Designing a nanobody against a ComGF family competence protein

The starting design is a nanobody of 123 residues, and the predictions cannot place it on its target with any confidence. That target is a ComGF family competence protein from Paenalkalicoccus suaedae.

Target sequence: MLFIPLTLALLSTYSKATSNQVTTHQESVLFIDQLEKEVRESDTYVLRPREIEMTKNGQRIRYQLYQSRIRRQVNQAGHEIVLQNVDSIAYSLHPKGITIFIQSGTYSASYLLLTKVYFDS

Starting nanobody: QVQLVESGGGLVQAGGSLRLSCAASGRTDNIDRMAWFRQAPGKEREFVAAVNRDGITNYADSVKGRFTISRDNAKNTVFLQMNSLKPEDTAVYYCAALWVLRGPDSITNRLYWGQGTQVTVSS

In silico complex, binder last:
């Protein structure tokens, strides 16, 4: 069962002027949807500064900030860009899953990503 | 290397009560929280209740007010007291433990499952 907490509109945002190019809300939502699906299909996940790594069916899947883009790799191979124009991204543990903060120029947002087996507390 | 063993399942009439137990063994020092899930025939496994190390709890809406989760940290054991049982509560109940290792530059999460215990609520 998918638990979806309060929507993006309830998360705090802060603007910073760092770039002429910014990611869009739609692009960010697509990225979050893709990541959420993969986290939910994974056996183990590791949160690091500016990256998340998952293990699924013996494969390591890594989303990392690389040259202002979020790049997805499988077993340290590939160059799939899943989000552009990212100044910073942070992953932190939340009782229901993972909190993701994205900063892109004047755009910032926080998302709550529900894991496959989340615990509320 | 965490093993979870559930017990306390069985057959009970609607309106009755059961108490489930789940004991964790092995490398239990990093268990961050424990939980109960259930799976009815033909359905996906669903969350029931969770409790963290500090005793803070959360419940699925369908069980609030009827089920109580608790934890004995010294014994690495979680309990589920199920009251006012309904036929809809019939399922295999699974214990889960979230193992969390916090390193200097990473947080690793691994989920462990028990084998399940059957709960059957007759009308």
């Amino acid at each position: 069962m998918l638990f979806i907490p309060l929507t993006l509109a309830l998360l705090s945002t802060y603007s910073k002027a760092t770039s002429n190019q910014v990611t869009t809300h739609q692009e960010s939502v697509l990225f979050i949807d893709q990541l959420e699906k993969e986290v939910r299909e994974s056996d183990t996940y590791v949160l690091r500064p500016r990256e998340i790594e998952m293990t699924k069916n013996g494969q390591r899947i890594r989303y990392q900030l690389y040259q202002s883009r979020i790049r997805r790799q499988v077993n340290q191979a590939g160059h799939e860009i899943v989000l552009q124009n990212v100044d910073s991204i942070a992953y932190s543990l939340h009782p229901k899953g993972i909190t993701i903060f994205i900063q892109s120029g004047t755009y910032s947002a926080s998302y709550l990503l529900l894991t496959k087996v989340y615990f509320d507390s | 290397q965490v093993q979870l063993v559930e017990s306390g399942g069985g057959l009970v009439q609607a309106g009755g009560s059961l108490r489930l137990s789940c004991a964790a063994s092995g490398r239990t020092d990093n268990i961050d929280r424990m939980a109960w899930f259930r799976q009815a025939p033909g359905k996906e496994r669903e969350f029931v209740a969770a409790v963290n190390r500090d005793g803070i709890t959360n419940y699925a809406d369908s069980v609030k007010g009827r089920f109580t989760i608790s934890r004995d940290n010294a014994k690495n054991t979680v309990f589920l007291q199920m009251n006012s049982l309904k036929p809809e509560d019939t399922a295999v109940y699974y214990c889960a433990a979230l193992w969390v290792l916090r390193g200097p530059d990473s947080i690793t999460n691994r989920l462990y499952w028990g084998q399940g215990t059957q709960v059957t609520v007759s009308s």

All structures and binding outcomes here are computational estimates, and none has been measured. Residues are numbered sequentially along each chain, without an antibody numbering scheme. Each variant is built on the incumbent, the best design so far, and compared with it.

What happens if we substitute R to T at position 110, in CDR3? With the starting pose uncertain, the arginine has no contacts we can trust. The substitution is expected to help, and this variant becomes the incumbent. T110 hydrogen bonds to the target's T44. Threonine suits extended strands, so it may help CDR3 settle beside the target's strand.

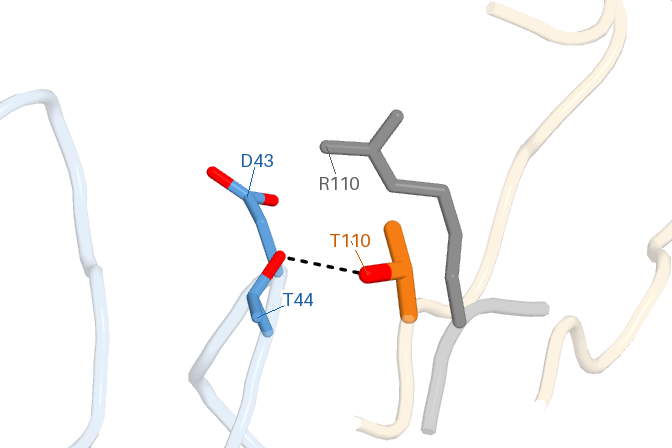
R to T at position 110 near the target's D43 and T44, with the old side chain gray, the new one orange and target residues blue. Only one of the repeated predictions is pictured each time, with dashes for its possible hydrogen bonds; the text counts only contacts that most of the models share.

How about I to V at position 56, in CDR2, where isoleucine grazes the target's F119 and S121? The computed result is essentially unchanged, so the incumbent stays. V56 rests against S121, while the binder's R33 loses a hydrogen bond to the backbone of target V117. Valine is also branched and hydrophobic, and probably does much the same job.

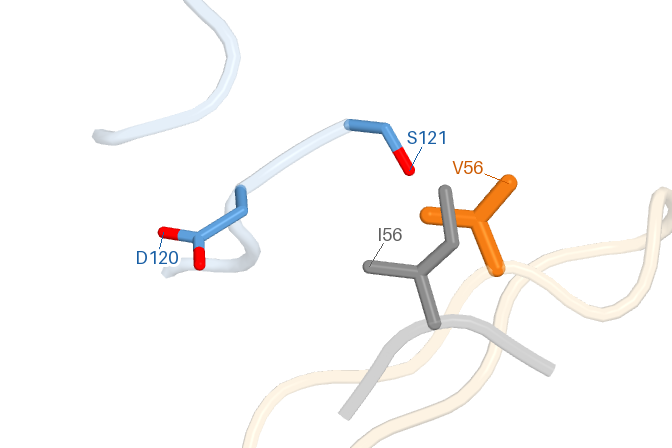
I to V at position 56, with the target's D120 and S121.

What does I to A at position 107 do? This CDR3 isoleucine makes a backbone hydrogen bond with the target's L47 and packs against its L93. The substitution is expected to hurt badly and is dropped. The nanobody no longer has a reliable pose. Alanine can offer the same backbone bond, so the likely loss is the hydrophobic bulk that holds the loop in place.

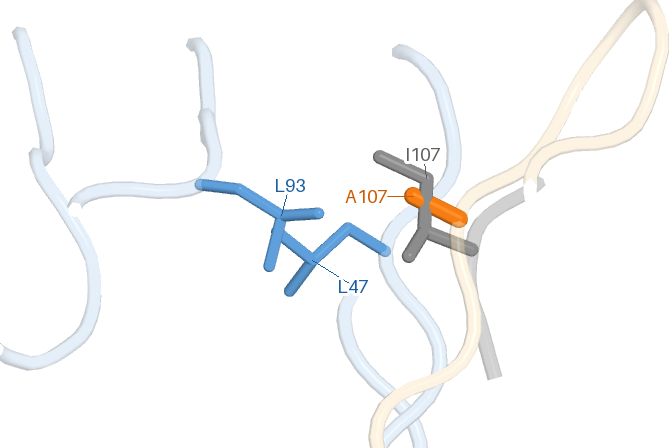
I to A at position 107, with the target's L47 and L93.

And R to A at position 33, in CDR1? The arginine hydrogen bonds to the backbone at target P95 and V117, and lies against V117 and F119. This change is computed to be strongly favorable, giving a new incumbent that carries T110 and A33. The alanine simply packs against F119. Perhaps a long, charged side chain crowds this hydrophobic stretch and costs more to bury than its hydrogen bonds repay.

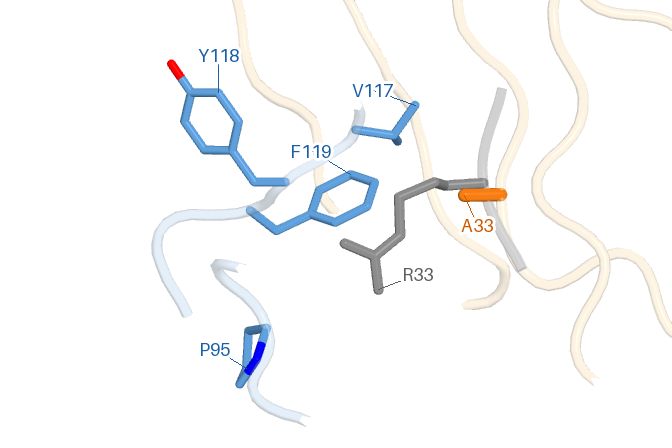
R to A at position 33, with the target's P95, V117, Y118 and F119.

What follows from L to N at position 111? The leucine, in CDR3, pairs its backbone with target D43 and leans on K116 and V117. The variant is computed to be highly unfavorable, and we leave it behind. N111 keeps the backbone bond but not the packing. The binder's L98 now meets V117, and its W113 loses a hydrogen bond to D43. A polar amide is probably a poor cover for valine and the hydrocarbon stem of lysine.

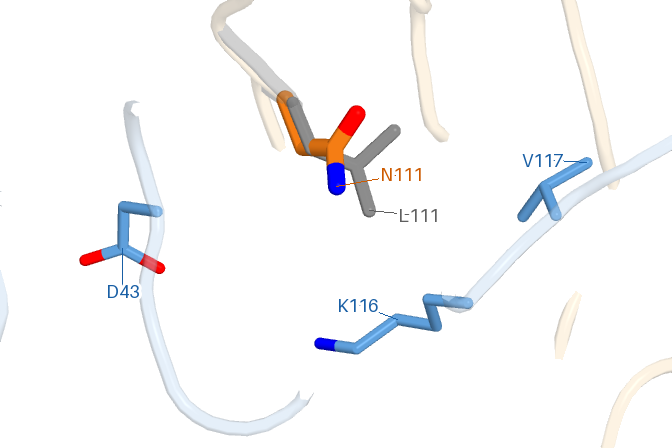
L to N at position 111, with the target's D43, K116 and V117.

Where does I to S at position 56 take us, given the isoleucine's light touch on target F119 and S121? It is expected to hurt a great deal, and the incumbent stands. Serine finds no stable contact. Elsewhere the binder's A35 leaves V117, N52 leaves F119, and N58 loses its hydrogen bond to the backbone of target Y118. Since valine was tolerated earlier, a branched hydrophobic residue here may support the shape of CDR2.

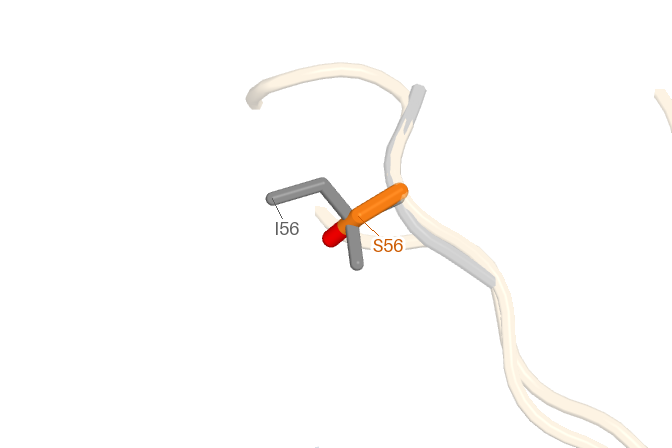
I to S at position 56, with the old binder laid onto the new pose and no target residue near enough to draw.

What would you predict for N to F at position 109? This CDR3 asparagine lies against target Y45 and shares a backbone hydrogen bond with it. The computed effect is very unfavorable, so N109 stays. Phenylalanine keeps the bond and packs against the target's Y45, L47, L93 and I98, but the pose shifts. The binder's V100 gains contact with L93 and its W113 with V117, while A35, N58 and L111 lose their holds on target V117, Y118 and K116, respectively. The ring seems to win local packing at the expense of the wider fit.

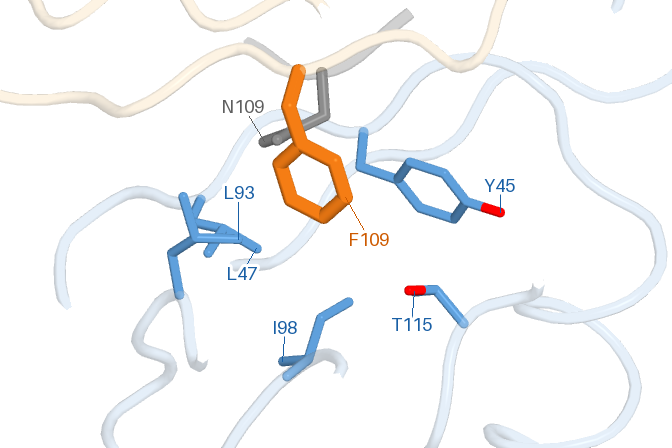
N to F at position 109, with the target's Y45, L47, L93, I98 and T115.

Consider R to Y at position 102, where a CDR3 arginine just brushes target L93: what changes? The substitution is expected neither to help nor to hurt, and is not kept. Tyrosine does pack against L93, but that extra contact apparently adds little.

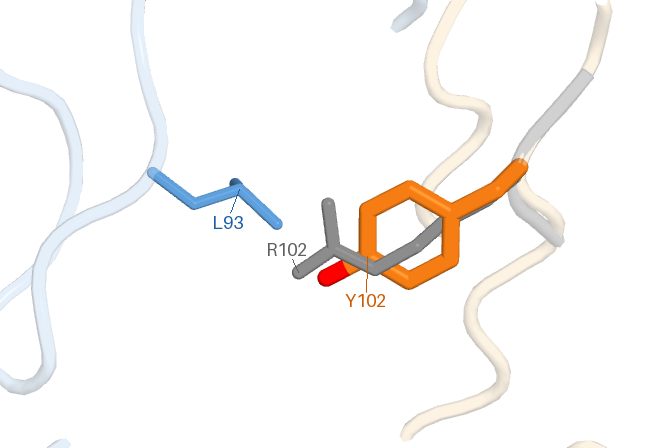
R to Y at position 102, with the target's L93.

What if I to S at position 56 comes with S to A at position 106? I56 skims target F119 and S121, while S106, in CDR3, skims V46, L47 and R48. Together they are expected to hurt severely, and neither is retained. A106 touches the same residues just as lightly, and S56 has no lasting contact. The binder's F47 picks up V117, but A35, N52 and N58 lose the same contacts as with S56 alone, which suggests that serine is enough to explain the result.

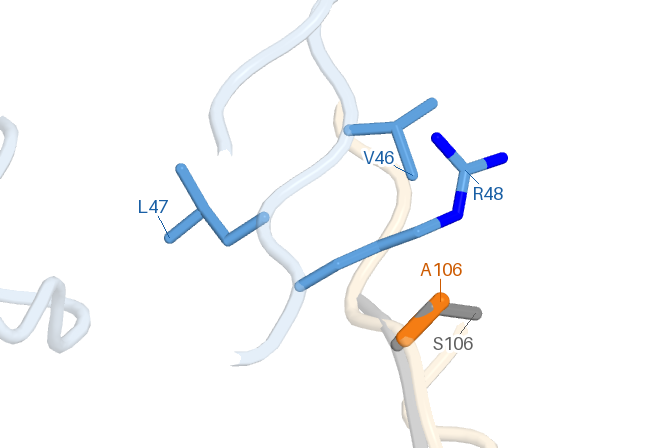
S to A at position 106, with the target's V46, L47 and R48.

How does R to H at position 102 fare, starting from the same faint contact with target L93? The computed outcome is about level, and the arginine remains. Histidine only brushes L93 too. With three different side chains performing alike, this position looks peripheral.

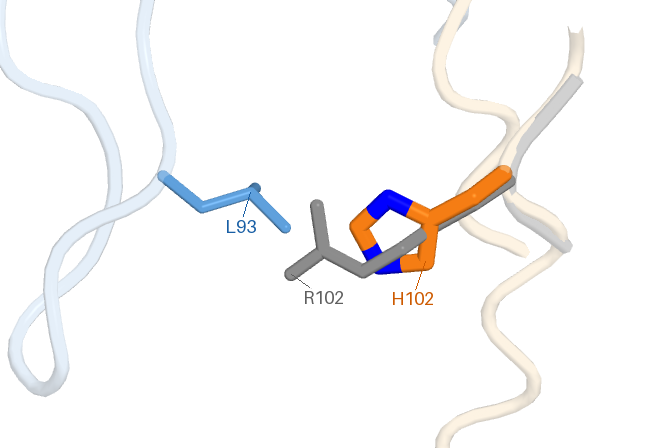
R to H at position 102, with the target's L93.

What should we make of N to V at position 52, where a CDR2 asparagine sits against target F119? It is computed to be sharply unfavorable and goes no further. Valine has no consistent contact with the target, and the binder's W113 loses its hydrogen bond to D43. Although more hydrophobic, valine branches close to the backbone and may not fit where the flat amide does.

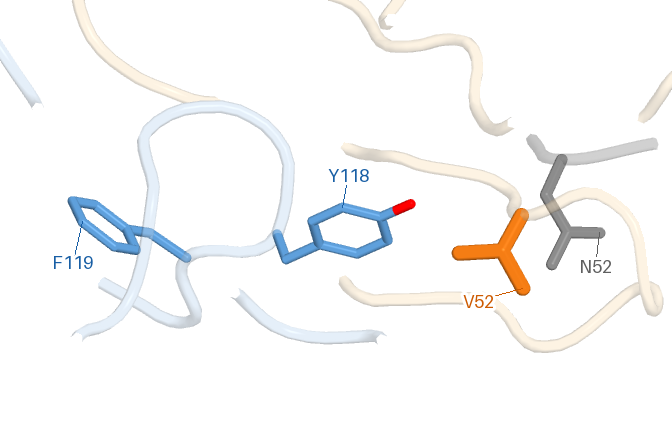
N to V at position 52, with the target's Y118 and F119.

Suppose we combine I to S at position 56 with I to F at position 107: what then? I56 lightly meets target F119 and S121, while I107 packs against L93 and bonds to the backbone of L47. The pair is expected to do serious harm and is discarded. No dependable pose emerges. Because S56 is already damaging alone, this tells us little about the phenylalanine.

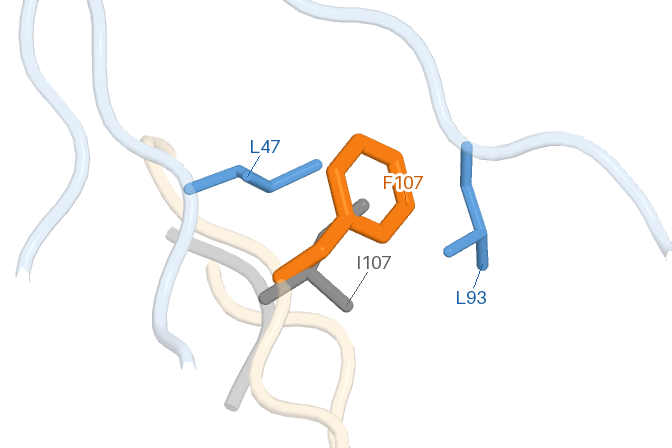
I to F at position 107, with the target's L47 and L93.

What comes of V to W at position 51 together with V to F at position 100? V51, in CDR2, grazes target F119, and V100, in CDR3, has no regular partner on the target. This variant is computed to be much less favorable, so both valines stay. F100 reaches L93, whereas W51 makes no stable contact. The bulky rings may disturb the nanobody's own packing, but the contacts do not explain the result or say which substitution is responsible.

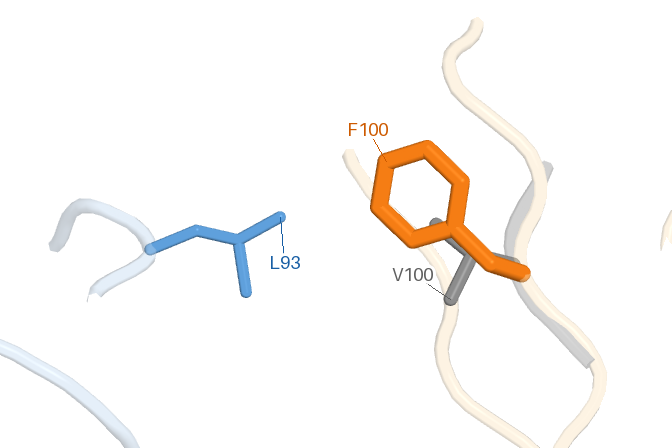
V to F at position 100, with the target's L93.

What about R to Y at position 102 alongside G to S at position 103? The arginine only just reaches target L93, and the glycine has no steady contact. The computed effect is neutral, leaving the incumbent in place. Y102 again lies against L93, and S103 finds no lasting partner. This part of CDR3 seems tolerant of change.

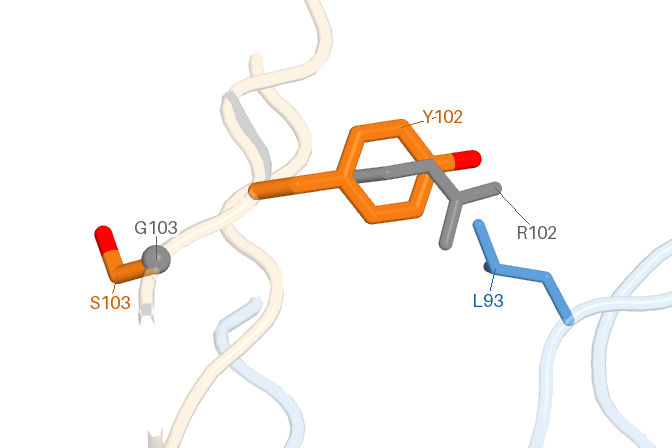
R to Y at position 102 and G to S at position 103, with the target's L93.

What happens on going back, with T to R at position 110, where threonine hydrogen bonds to target T44? Little difference is expected, and T110 is retained. Arginine grazes D43 and T44, while the binder's N109 gains a hydrogen bond to Y45. The earlier benefit of threonine thus appears to depend on context: with A33 present, the pose may be secure enough for either residue.

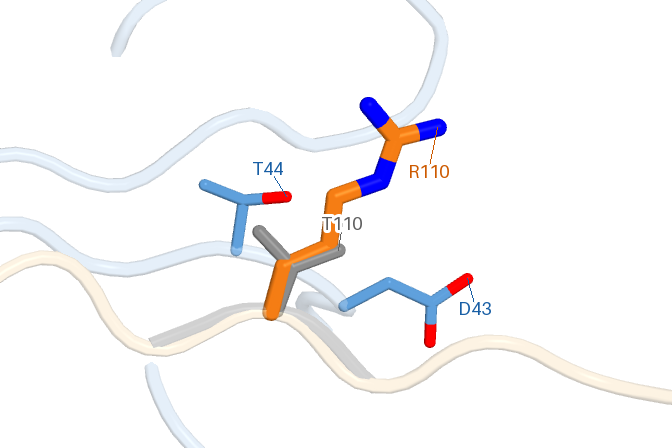
T to R at position 110, with the target's D43 and T44.

And how do L to T at position 98 and I to F at position 107 behave together? The binder's L98, in CDR3, has no consistent target contact, while I107 bonds to the backbone of target L47 and rests on L93. The combination is expected to help, and it becomes the incumbent. T98 packs against V117, and F107 keeps the backbone bond while spreading over Y45, L47 and L93. Meanwhile the binder's L111 lets go of V117, and W113 loses its bond to D43. The ring plausibly covers the hydrophobic patch more fully, and threonine may fit more neatly beside V117, but neither is tested alone, so we cannot divide the credit.

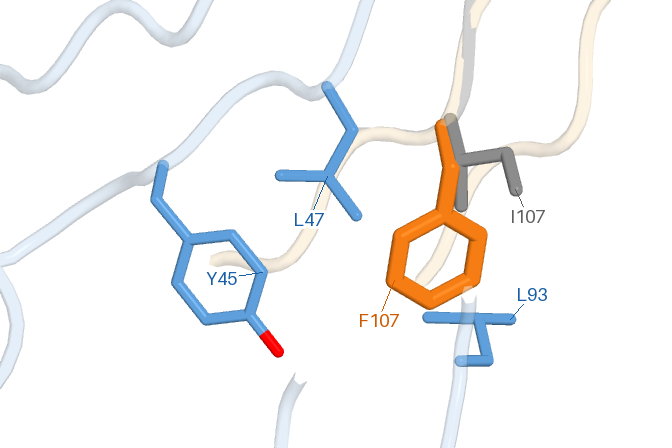
I to F at position 107, with the target's Y45, L47 and L93.

That variant is the best overall, computed to be far more favorable than the start and with a confidently predicted interface. It carries R to A at position 33, L to T at position 98, I to F at position 107 and R to T at position 110.

Final nanobody: QVQLVESGGGLVQAGGSLRLSCAASGRTDNIDAMAWFRQAPGKEREFVAAVNRDGITNYADSVKGRFTISRDNAKNTVFLQMNSLKPEDTAVYYCAATWVLRGPDSFTNTLYWGQGTQVTVSS

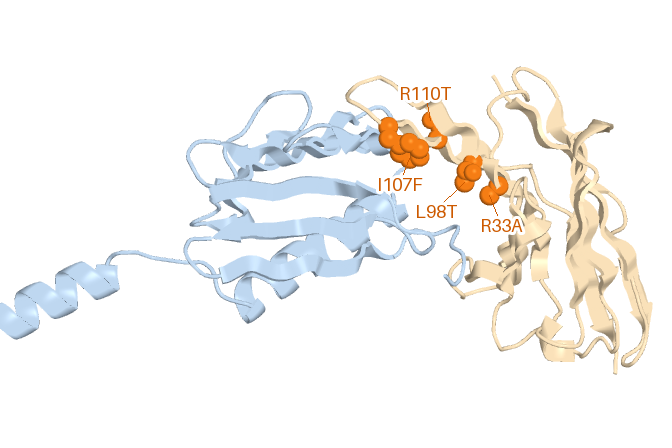
The whole final complex, with the target pale blue, the binder pale orange and side chains that differ from the start as orange spheres.

So what does this target want? The predictions favor a CDR3 that runs along its strand from D43 to L47, with backbone hydrogen bonds from binder positions 107, 109 and 111. They favor a large hydrophobic residue at 107 for the patch around Y45, L47 and L93, a compact asparagine at 109, and leucine at 111 against K116. T108 rests on target V46 and T110 bonds to T44, although arginine also serves at 110 once A33 is present.

The target's loop from K116 to F119 carries the rest of the interface. Here the predictions favor small binder residues, with A33, A50 and N52 against F119 and A35 and T98 against V117. The framework's F37 covers K116 and V117, its F47 meets Y118, and the binder's N58 bonds to the Y118 backbone. Position 56 is best kept branched and hydrophobic, while 102 allows variety.

The predictions argue against arginine at 33, valine at 52, serine at 56, alanine at 107, phenylalanine at 109, asparagine at 111, and the pairing of W51 with F100. They favor added contact only when the nanobody stays seated on both the strand and the loop.